Q: The target is an Hpt domain-containing protein from Hyphomicrobiales: MSAVSQQHFVSHPEPVTSLVFDEDHFARQTFGDFGLQQEIIALFLAQVDDARKALAAPMTTTAWRFMTHTLKGSAGAVGALRLAELAAGWELAGSPKDADMRLAILQQFESETAAFAAAARLYRN

The starting nanobody, numbered sequentially along its chain, is: QVQLVESGGGLVQAGGSLRLSCAASGFTGPIFVMAWYRQAPGKEREWVAAIVMASGTPKYADSVKGRFTISRDNAKNTVYLQMNSLKPEDTAVYYCYVFADGSYWGQGTQVTVSA

Predicted complex (target, then binder):
Amino acid sequence: MSAVSQQHFVSHPEPVTSLVFDEDHFARQTFGDFGLQQEIIALFLAQVDDARKALAAPMTTTAWRFMTHTLKGSAGAVGALRLAELAAGWELAGSPKDADMRLAILQQFESETAAFAAAARLYRN
Amino acid sequence: QVQLVESGGGLVQAGGSLRLSCAASGFTGPIFVMAWYRQAPGKEREWVAAIVMASGTPKYADSVKGRFTISRDNAKNTVYLQMNSLKPEDTAVYYCYVFADGSYWGQGTQVTVSA
């Protein structure tokens, strides 16, 4: 369970206790199989890109819950703990009320995605 | 409690088709990825195709692009591999793989393509 106390939709950093990329977890789950690791990271980044595109427009409550719930699960599985924490908070908070909130969520998501991609660079390509 | 049930393997002549299935059960949360790997005699296991269960986005190894199609039924946690234009070099044990709260491997199903 994350130690982060509250999710906010403003675009400034929040204290986050989770790792950007828990590489030890990822290694254990993939048995150190580098080929498998590369494929899983590629597939995760593709899902993240799909979520980023979906965030560019309003979403129904059903679509929001599906996207945030599945993203939370996949991020946790690969060890992208900050992204998992964000998705968990979004799931609890519900879809953004207006375009300003959605833009703030998108900016935060893009920032954390970039951090994860940098941390996982050894498994890319 | 987790089970992966594979089916659809068999013997087929070159140029023929087979359809593999893998049904996953016992997971309490969403499955991230389902995939197929294969291992031919005397060779290392190699990735064949994978699919993101939430979006249906597929990915293929170069050796099977255009001949194999992976698809899924997310509601049933089931993945399919349609294998067309089969070649003798496609002969292998095909393994279902699931990445979720961990990694899970099926028992494998034999595919044999005769010349």
């Amino acid at each position: 369970m994350s130690a982060v106390s509250q999710q906010h939709f403003v675009s400034h950093p929040e204290p986050v206790t989770s790792l950007v990329f828990d590489e030890d977890h990822f290694a254990r789950q993939t048995f150190g199989d580098f080929g498998l690791q590369q494929e899983i990271i590629a597939l995760f980044l593709a899902q993240v890109d799909d979520a980023r595109k979906a965030l560019a427009a309003p979403m129904t409550t059903t679509a929001w819950r599906f996207m945030t719930h599945t993203l939370k699960g996949s991020a946790g599985a690969v060890g992208a703990l900050r992204l998992a924490e964000l998705a968990a908070g979004w799931e609890l908070a519900g879809s953004p009320k207006d375009a300003d909130m959605r833009l703030a969520i998108l900016q935060q998501f893009e920032s954390e995605t970039a951090a994860f991609a940098a941390a996982a660079r050894l498994y890319r390509n | 409690q987790v089970q992966l049930v594979e089916s659809g393997g068999g013997l087929v002549q070159a140029g023929g088709s087979l359809r593999l299935s893998c049904a996953a059960s016992g997971f309490t949360g969403p499955i991230f990825v389902m995939a197929w790997y294969r291992q031919a005699p005397g060779k290392e296991r190699e990735w064949v195709a994978a699919i993101v269960m939430a979006s249906g986005t597929p990915k293929y190894a170069d050796s099977v692009k255009g001949r194999f199609t992976i698809s899924r039924d997310n509601a049933k946690n089931t993945v399919y591999l349609q294998m067309n234009s089969l070649k003798p070099e496609d002969t292998a044990v095909y393994y279902c793989y699931v990445f979720a709260d961990g990694s899970y491997w099926g028992q494998g199903t034999q595919v044999t393509v005769s010349a």

A: Every structure and binding effect here is a computed prediction rather than a measurement.

Q: Is it worth changing the binder's phenylalanine 32 to glutamine and valine 52 to leucine? Phe32, in CDR1, rests against the target's Leu43, Phe44, Gln47, Ser74 and Val78, while Val52, in CDR2, meets Leu43 and Gln47.

A: Probably not; binding is predicted to fall sharply. The mutant has no reliable placement on the target. A polar amide may be a poor substitute for a ring in that largely greasy patch, though either change could contribute.

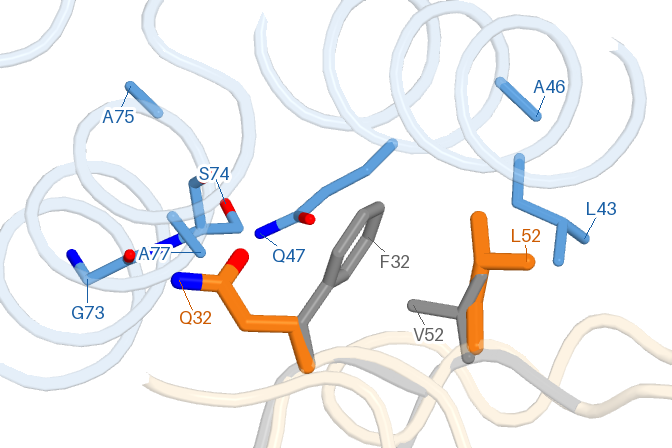
Phenylalanine 32 to glutamine and valine 52 to leucine, overlaid on the parent's pose near target Leu43, Gln47 and Ser74, with old side chains gray, new ones orange and target residues blue. Dashes in these pictures mark polar contacts in a single prediction; the text goes by what most predictions agree on, which may be fewer bonds.

Q: Does the binder become less sticky with valine 52 to isoleucine and glycine 102 to aspartate? Val52 contacts target Leu43 and Gln47, and Gly102, in CDR3, only grazes target Gln29.

A: Yes, it is predicted to be less sticky. Its docking is uncertain, so no contacts explain the loss, and the two changes cannot be separated.

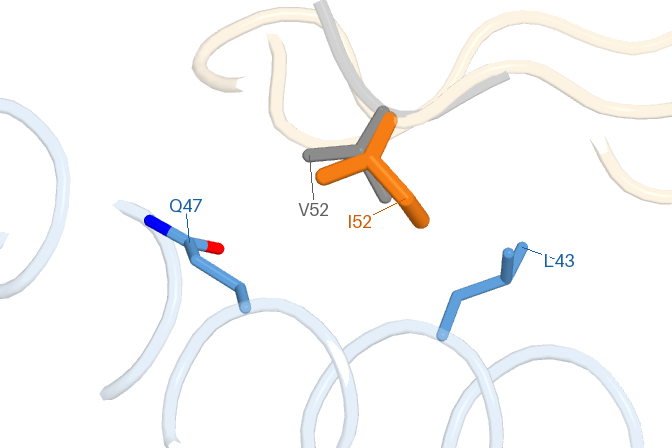
Valine 52 to isoleucine, overlaid on the parent's pose beside target Leu43 and Gln47.

Q: Assume phenylalanine 32 becomes leucine and tyrosine 97 becomes tryptophan. The binder's Phe32 occupies the target patch around Phe44, and its Tyr97, in CDR3, leans on target Leu36 and Ile40. Is binding predicted to drop?

A: Yes, it is predicted to drop, and no dependable arrangement emerges. Leucine might underfill one site, or tryptophan might crowd the other.

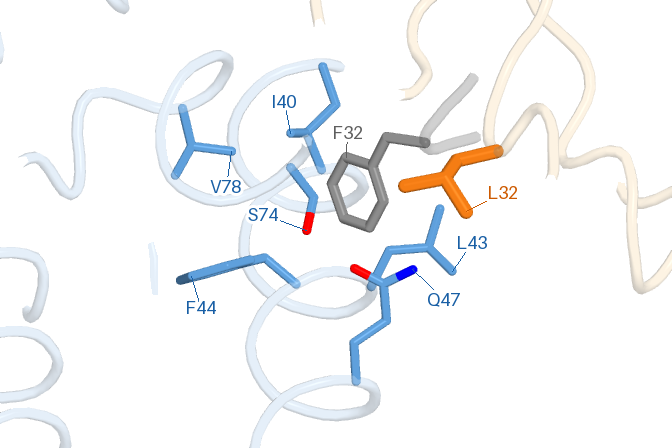
Phenylalanine 32 to leucine, with target Leu43, Phe44 and Val78.

Q: What is the consequence of phenylalanine 32 to leucine alone, replacing the ring that meets target Leu43, Phe44 and Val78?

A: Probably weaker engagement, the prediction says, again without a trustworthy pose. This change is enough to cause a loss, which suggests that the site needs the ring's size or flat shape as well as its greasiness.

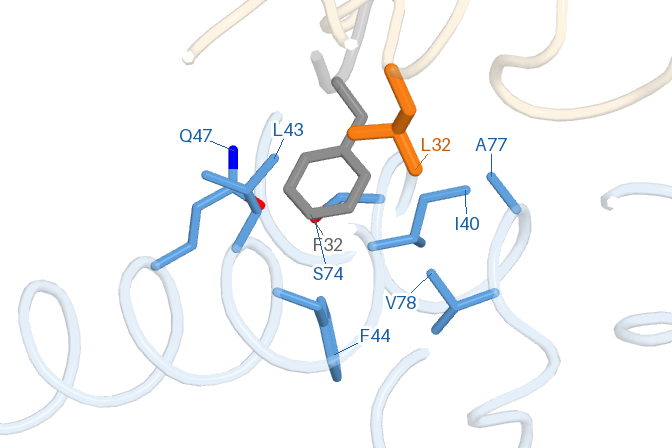
Phenylalanine 32 to leucine, among target Ile40, Leu43, Phe44 and Val78.

Q: Does changing lysine 59 to tyrosine and tyrosine 97 to histidine improve or worsen binding? The binder's Lys59, in CDR2, forms a salt bridge with target Glu39 and lies along Leu43; its Tyr97 covers target Leu36 and Ile40.

A: It worsens predicted binding and leaves the placement unresolved. Tyrosine cannot supply lysine's positive charge, and histidine offers less nonpolar surface than tyrosine, so either could be responsible.

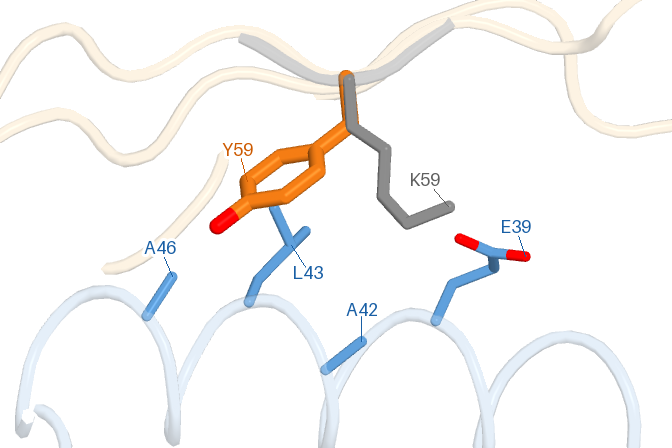
Lysine 59 to tyrosine, overlaid on the parent's pose near target Glu39 and Leu43.

Q: Is the binder improved by phenylalanine 32 to glutamine alone, at the spot touching target Leu43, Phe44 and Val78?

A: It appears not; predicted binding worsens, with no settled pose. Burying an amide among nonpolar groups is probably costly. The loss is smaller than when Leu52 accompanies it, hinting that Leu52 adds a penalty of its own.

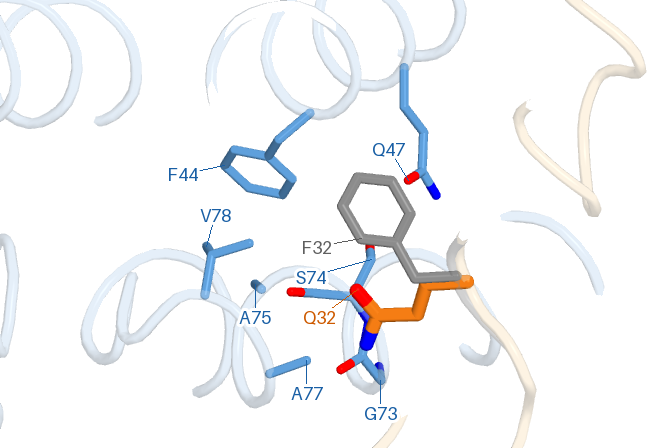
Phenylalanine 32 to glutamine, overlaid on the parent's pose near target Phe44, Ser74 and Val78.

Q: What about alanine 50 to isoleucine with aspartate 101 to glutamate? The binder's Ala50, in CDR2, just brushes target Leu43, and its Asp101, in CDR3, just brushes target Gln29. Worth it?

A: Probably, yes. A gain in binding is predicted, and both changes enter the parent sequence. Ile50 lightly touches target Leu36 and Leu43, while Glu101 skims His25, Gln29 and Ala77.

Other contacts shift too. The binder's Pro30 trades target Thr70 for Gly73, Phe32 gains Ala77, and Lys59 lies closer against Glu39, while Val33 leaves Leu43 and Ala54 leaves Phe66. The longer side chains may reseat the binder, but neither can be credited alone.

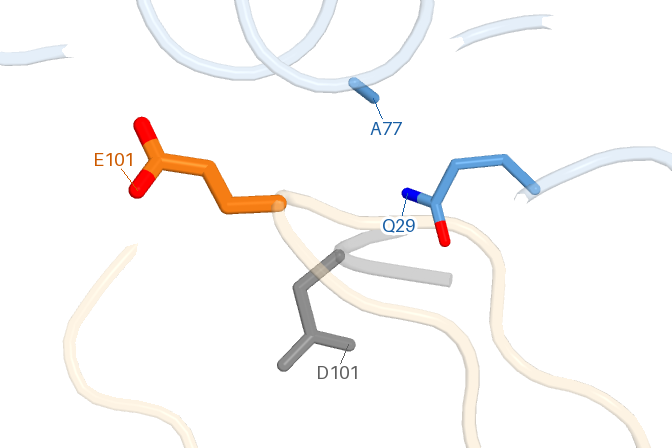
Aspartate 101 to glutamate, with target Gln29 and Ala77.

Q: With glycine 102 to glutamate, where the binder hardly reaches target Gln29, does it become less sticky?

A: No, it is predicted to become stickier, and Glu102 joins the parent sequence. It still only grazes Gln29, so contacts do not explain the gain. Replacing flexible glycine may steady CDR3. The earlier loss with aspartate here involved another change and a different parent.

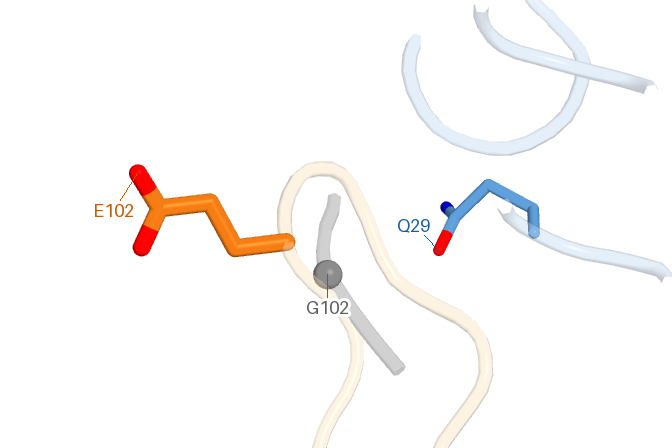
Glycine 102 to glutamate, beside target Gln29.

Q: Assume proline 30, which sits in CDR1 against target His69 and Gly73, becomes leucine. Is binding predicted to drop?

A: Yes, a drop is predicted. Leu30 keeps His69 but exchanges Gly73 for Thr70. A bulky, greasy side chain may fit this stretch of target helix less well than compact proline.

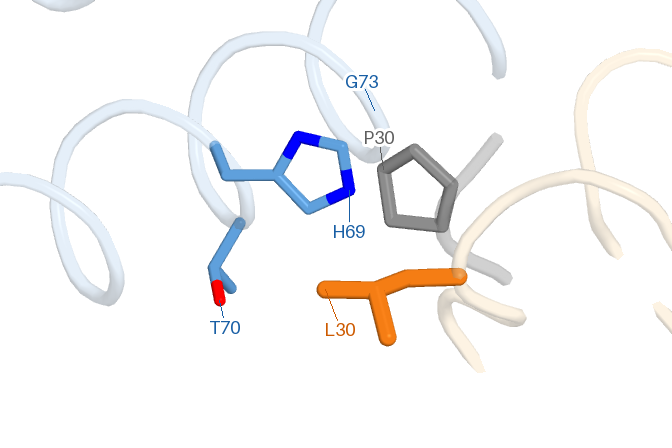
Proline 30 to leucine, with target His69, Thr70 and Gly73.

Q: What follows from phenylalanine 99 to leucine? This CDR3 ring contacts the target's Phe26, Gln29, Thr30, Ile40, Ala77 and Val78.

A: Much stronger engagement is predicted, and Leu99 is carried into the parent sequence. It retains only Gln29, Ile40 and Ala77. The binder's Ala100 loses a backbone hydrogen bond to target Gln29, but its Ser103 now nestles against that residue and bonds to its backbone. The smaller side chain may let CDR3 settle more comfortably, so touching more of the target need not mean a better fit.

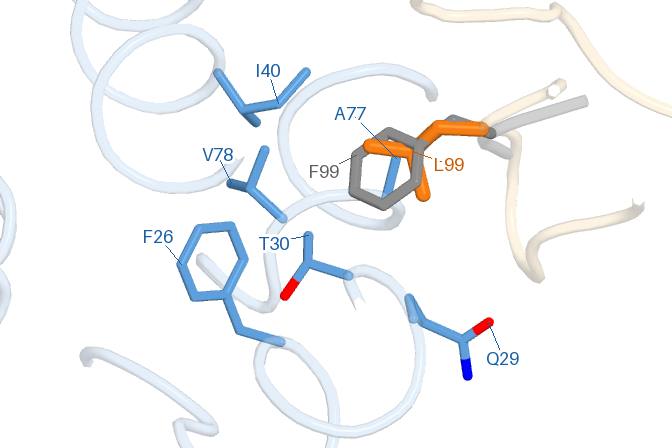
Phenylalanine 99 to leucine, among target Phe26, Gln29, Ile40 and Ala77.

Q: Do proline 30 to threonine and phenylalanine 32 to leucine together improve or worsen binding? Pro30 touches target His69 and Gly73, and Phe32 now spans target Leu43, Phe44, Ser74, Ala77 and Val78.

A: They greatly worsen predicted binding. Thr30 keeps only Gly73, and Leu32 only Ser74 and Ala77. CDR1 thus gives up much of its nonpolar contact, a likely cause, though the blame may be shared.

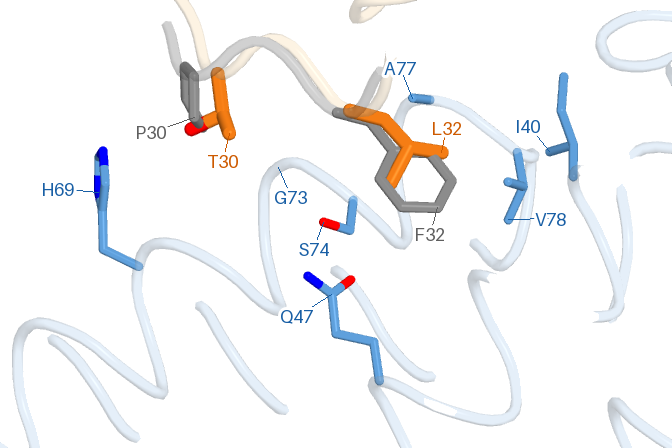
Phenylalanine 32 to leucine and proline 30 to threonine, near target His69, Gly73, Ser74 and Ala77.

Q: Is the binder improved by proline 30 to aspartate, at that same contact with target His69 and Gly73?

A: It appears not; predicted binding stays about level, and the parent sequence keeps proline. Asp30 makes only glancing contact with His69 and Thr70. Proline's contacts therefore seem dispensable, and leucine's penalty may reflect its bulk or greasiness more than the departure from Gly73.

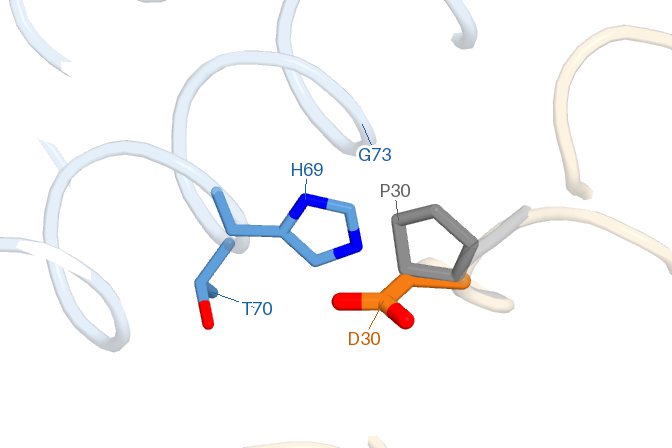
Proline 30 to aspartate, with target His69, Thr70 and Gly73.

Q: Are valine 33 to tyrosine and alanine 100 to isoleucine worth making? The binder's Val33, in CDR1, rests on target Ile40, and its Ala100, in CDR3, skims target Ala77.

A: Probably not; a large fall in binding is predicted. Tyr33 reaches target Leu43 and Val78 and hydrogen-bonds to Gln47, while Ile100 still only skims Ala77. The binder's Ile50, Thr57 and Lys59 gain contacts, but its Phe32 loses Leu43 and Phe44, and Pro30 loses Gly73. Tyrosine may be displacing the neighboring ring, though its effect is not isolated.

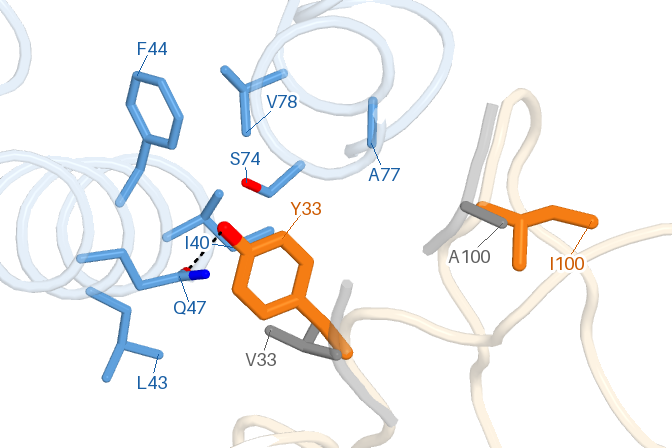
Valine 33 to tyrosine and alanine 100 to isoleucine, near target Ile40, Leu43, Gln47 and Ala77.

Q: Does serine 103 to alanine make the binder less sticky? This CDR3 serine lies against target Gln29 and hydrogen-bonds to it through both backbone and side chain.

A: No, it is predicted to be about equally sticky, and serine stays. Ala103 preserves the backbone hydrogen bond and the close contact with Gln29. The hydroxyl's bonds seem to add little, perhaps because water serves equally well as a partner.

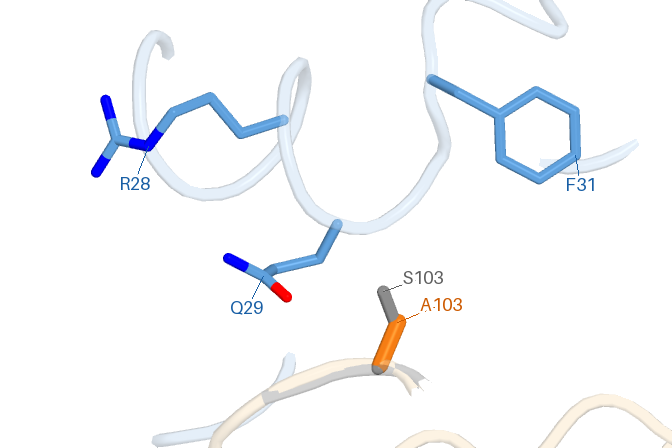
Serine 103 to alanine, with target Arg28, Gln29 and Phe31.

Q: Assume valine 33 becomes alanine and glutamate 101 returns to aspartate. Val33 contacts target Ile40, and Glu101 is only just within reach of target His25. Is binding predicted to drop?

A: Yes, it is predicted to drop. Ala33 has no lasting contact, and Asp101 grazes His25 and Gln29. The binder's Ile50 moves from target Glu39 to Ile40, and Thr57 and Lys59 gain contacts, but Tyr37 loses its hydrogen bond to target Asp33 and Tyr97 leaves Leu36. A gap at position 33 might let the binder shift, although the reversion could also matter.

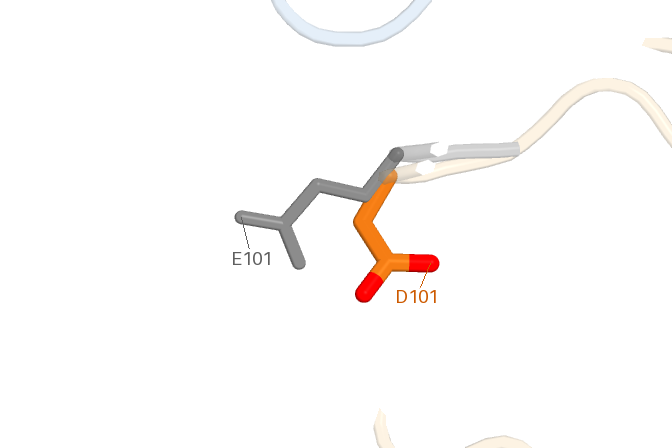
Glutamate 101 to aspartate, with no target residue near enough to be drawn.

Q: What is the consequence of phenylalanine 32 to asparagine, replacing the ring set among target Leu43, Phe44, Ser74, Ala77 and Val78?

A: Far weaker engagement is expected. Asn32 hydrogen-bonds to Ser74 and keeps Ala77 but loses Leu43, Phe44 and Val78, and the binder's Pro30 slips off target Gly73. The new polar bond apparently cannot repay the lost hydrophobic burial.

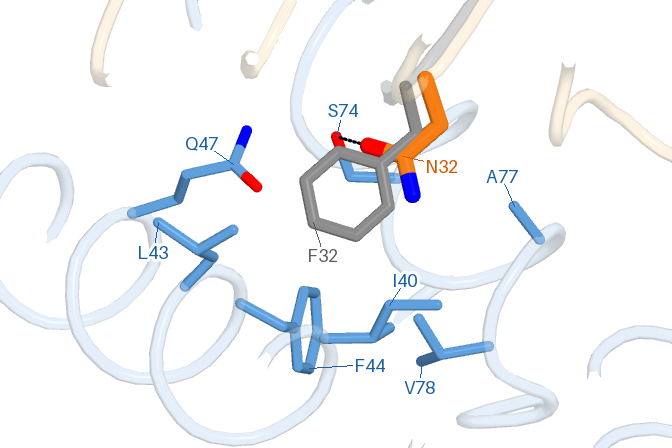
Phenylalanine 32 to asparagine, among target Leu43, Phe44, Ser74 and Val78.

Q: Does phenylalanine 32 to leucine alone improve or worsen binding in the current parent sequence, where the ring covers that same patch?

A: It worsens predicted binding. Leu32 touches target Ser74 and Ala77 but falls short of Leu43, Phe44 and Val78, suggesting that it is too small to bridge the site. The loss is milder than with Thr30 alongside, so threonine probably carries its own cost in that pairing.

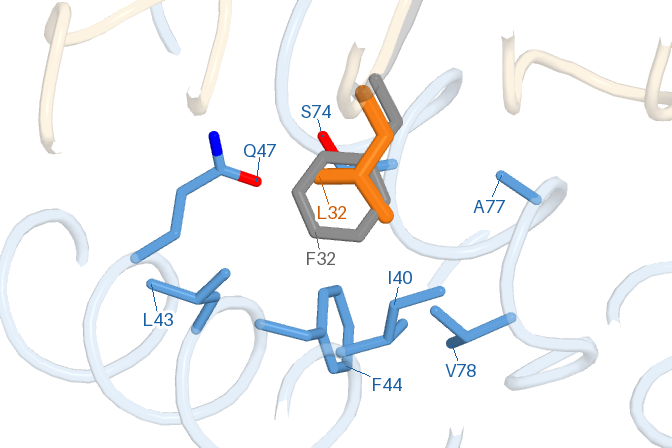
Phenylalanine 32 to leucine, with target Leu43, Phe44, Ser74, Ala77 and Val78.

Q: Which design comes out best overall?

A: The one combining alanine 50 to isoleucine, phenylalanine 99 to leucine, aspartate 101 to glutamate and glycine 102 to glutamate. It is predicted to bind far better than the starting nanobody, with a confidently modelled interface: QVQLVESGGGLVQAGGSLRLSCAASGFTGPIFVMAWYRQAPGKEREWVAIIVMASGTPKYADSVKGRFTISRDNAKNTVYLQMNSLKPEDTAVYYCYVLAEESYWGQGTQVTVSA

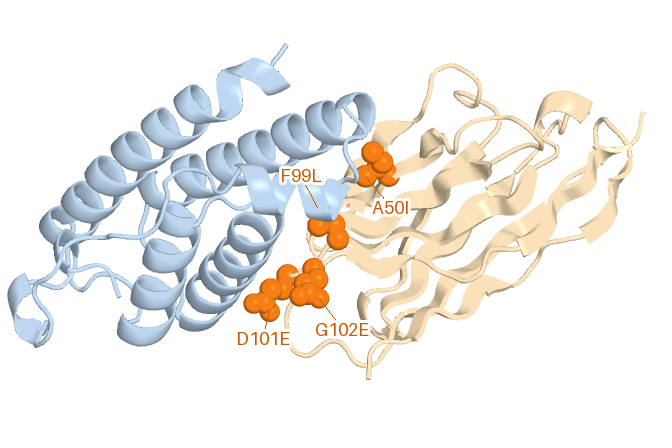
The whole final complex, with the target pale blue, the binder pale orange and side chains that differ from the start as orange spheres.

Q: What does this target want from a binder?

A: The predictions favor nonpolar side chains sized to a mostly helical surface. Binder position 32 prefers phenylalanine, spanning target Leu43, Phe44 and Val78, whereas position 99 prefers the smaller leucine, against target Gln29, Ile40 and Ala77. Ile50 and Glu101 are favored as a pair, and Glu102 on its own.

The best model also uses the binder's Val33 on target Ile40, Val52 on Leu43, Lys59 paired with Glu39, and Tyr97 against Phe31 and Leu36. These are sensible to keep, though each was altered only alongside another change. The framework's Tyr37, Trp47 and Trp105, never varied, add contacts around target Phe31, Asp33, Leu36 and Glu39. Position 103 accepts serine or alanine, both bonding through the backbone to target Gln29, and position 30 accepts proline or aspartate.

The predictions argue against smaller or polar residues at 32, leucine at 30, and added bulk at 33 and 100 together, especially where new contacts come at the expense of the binder's Phe32.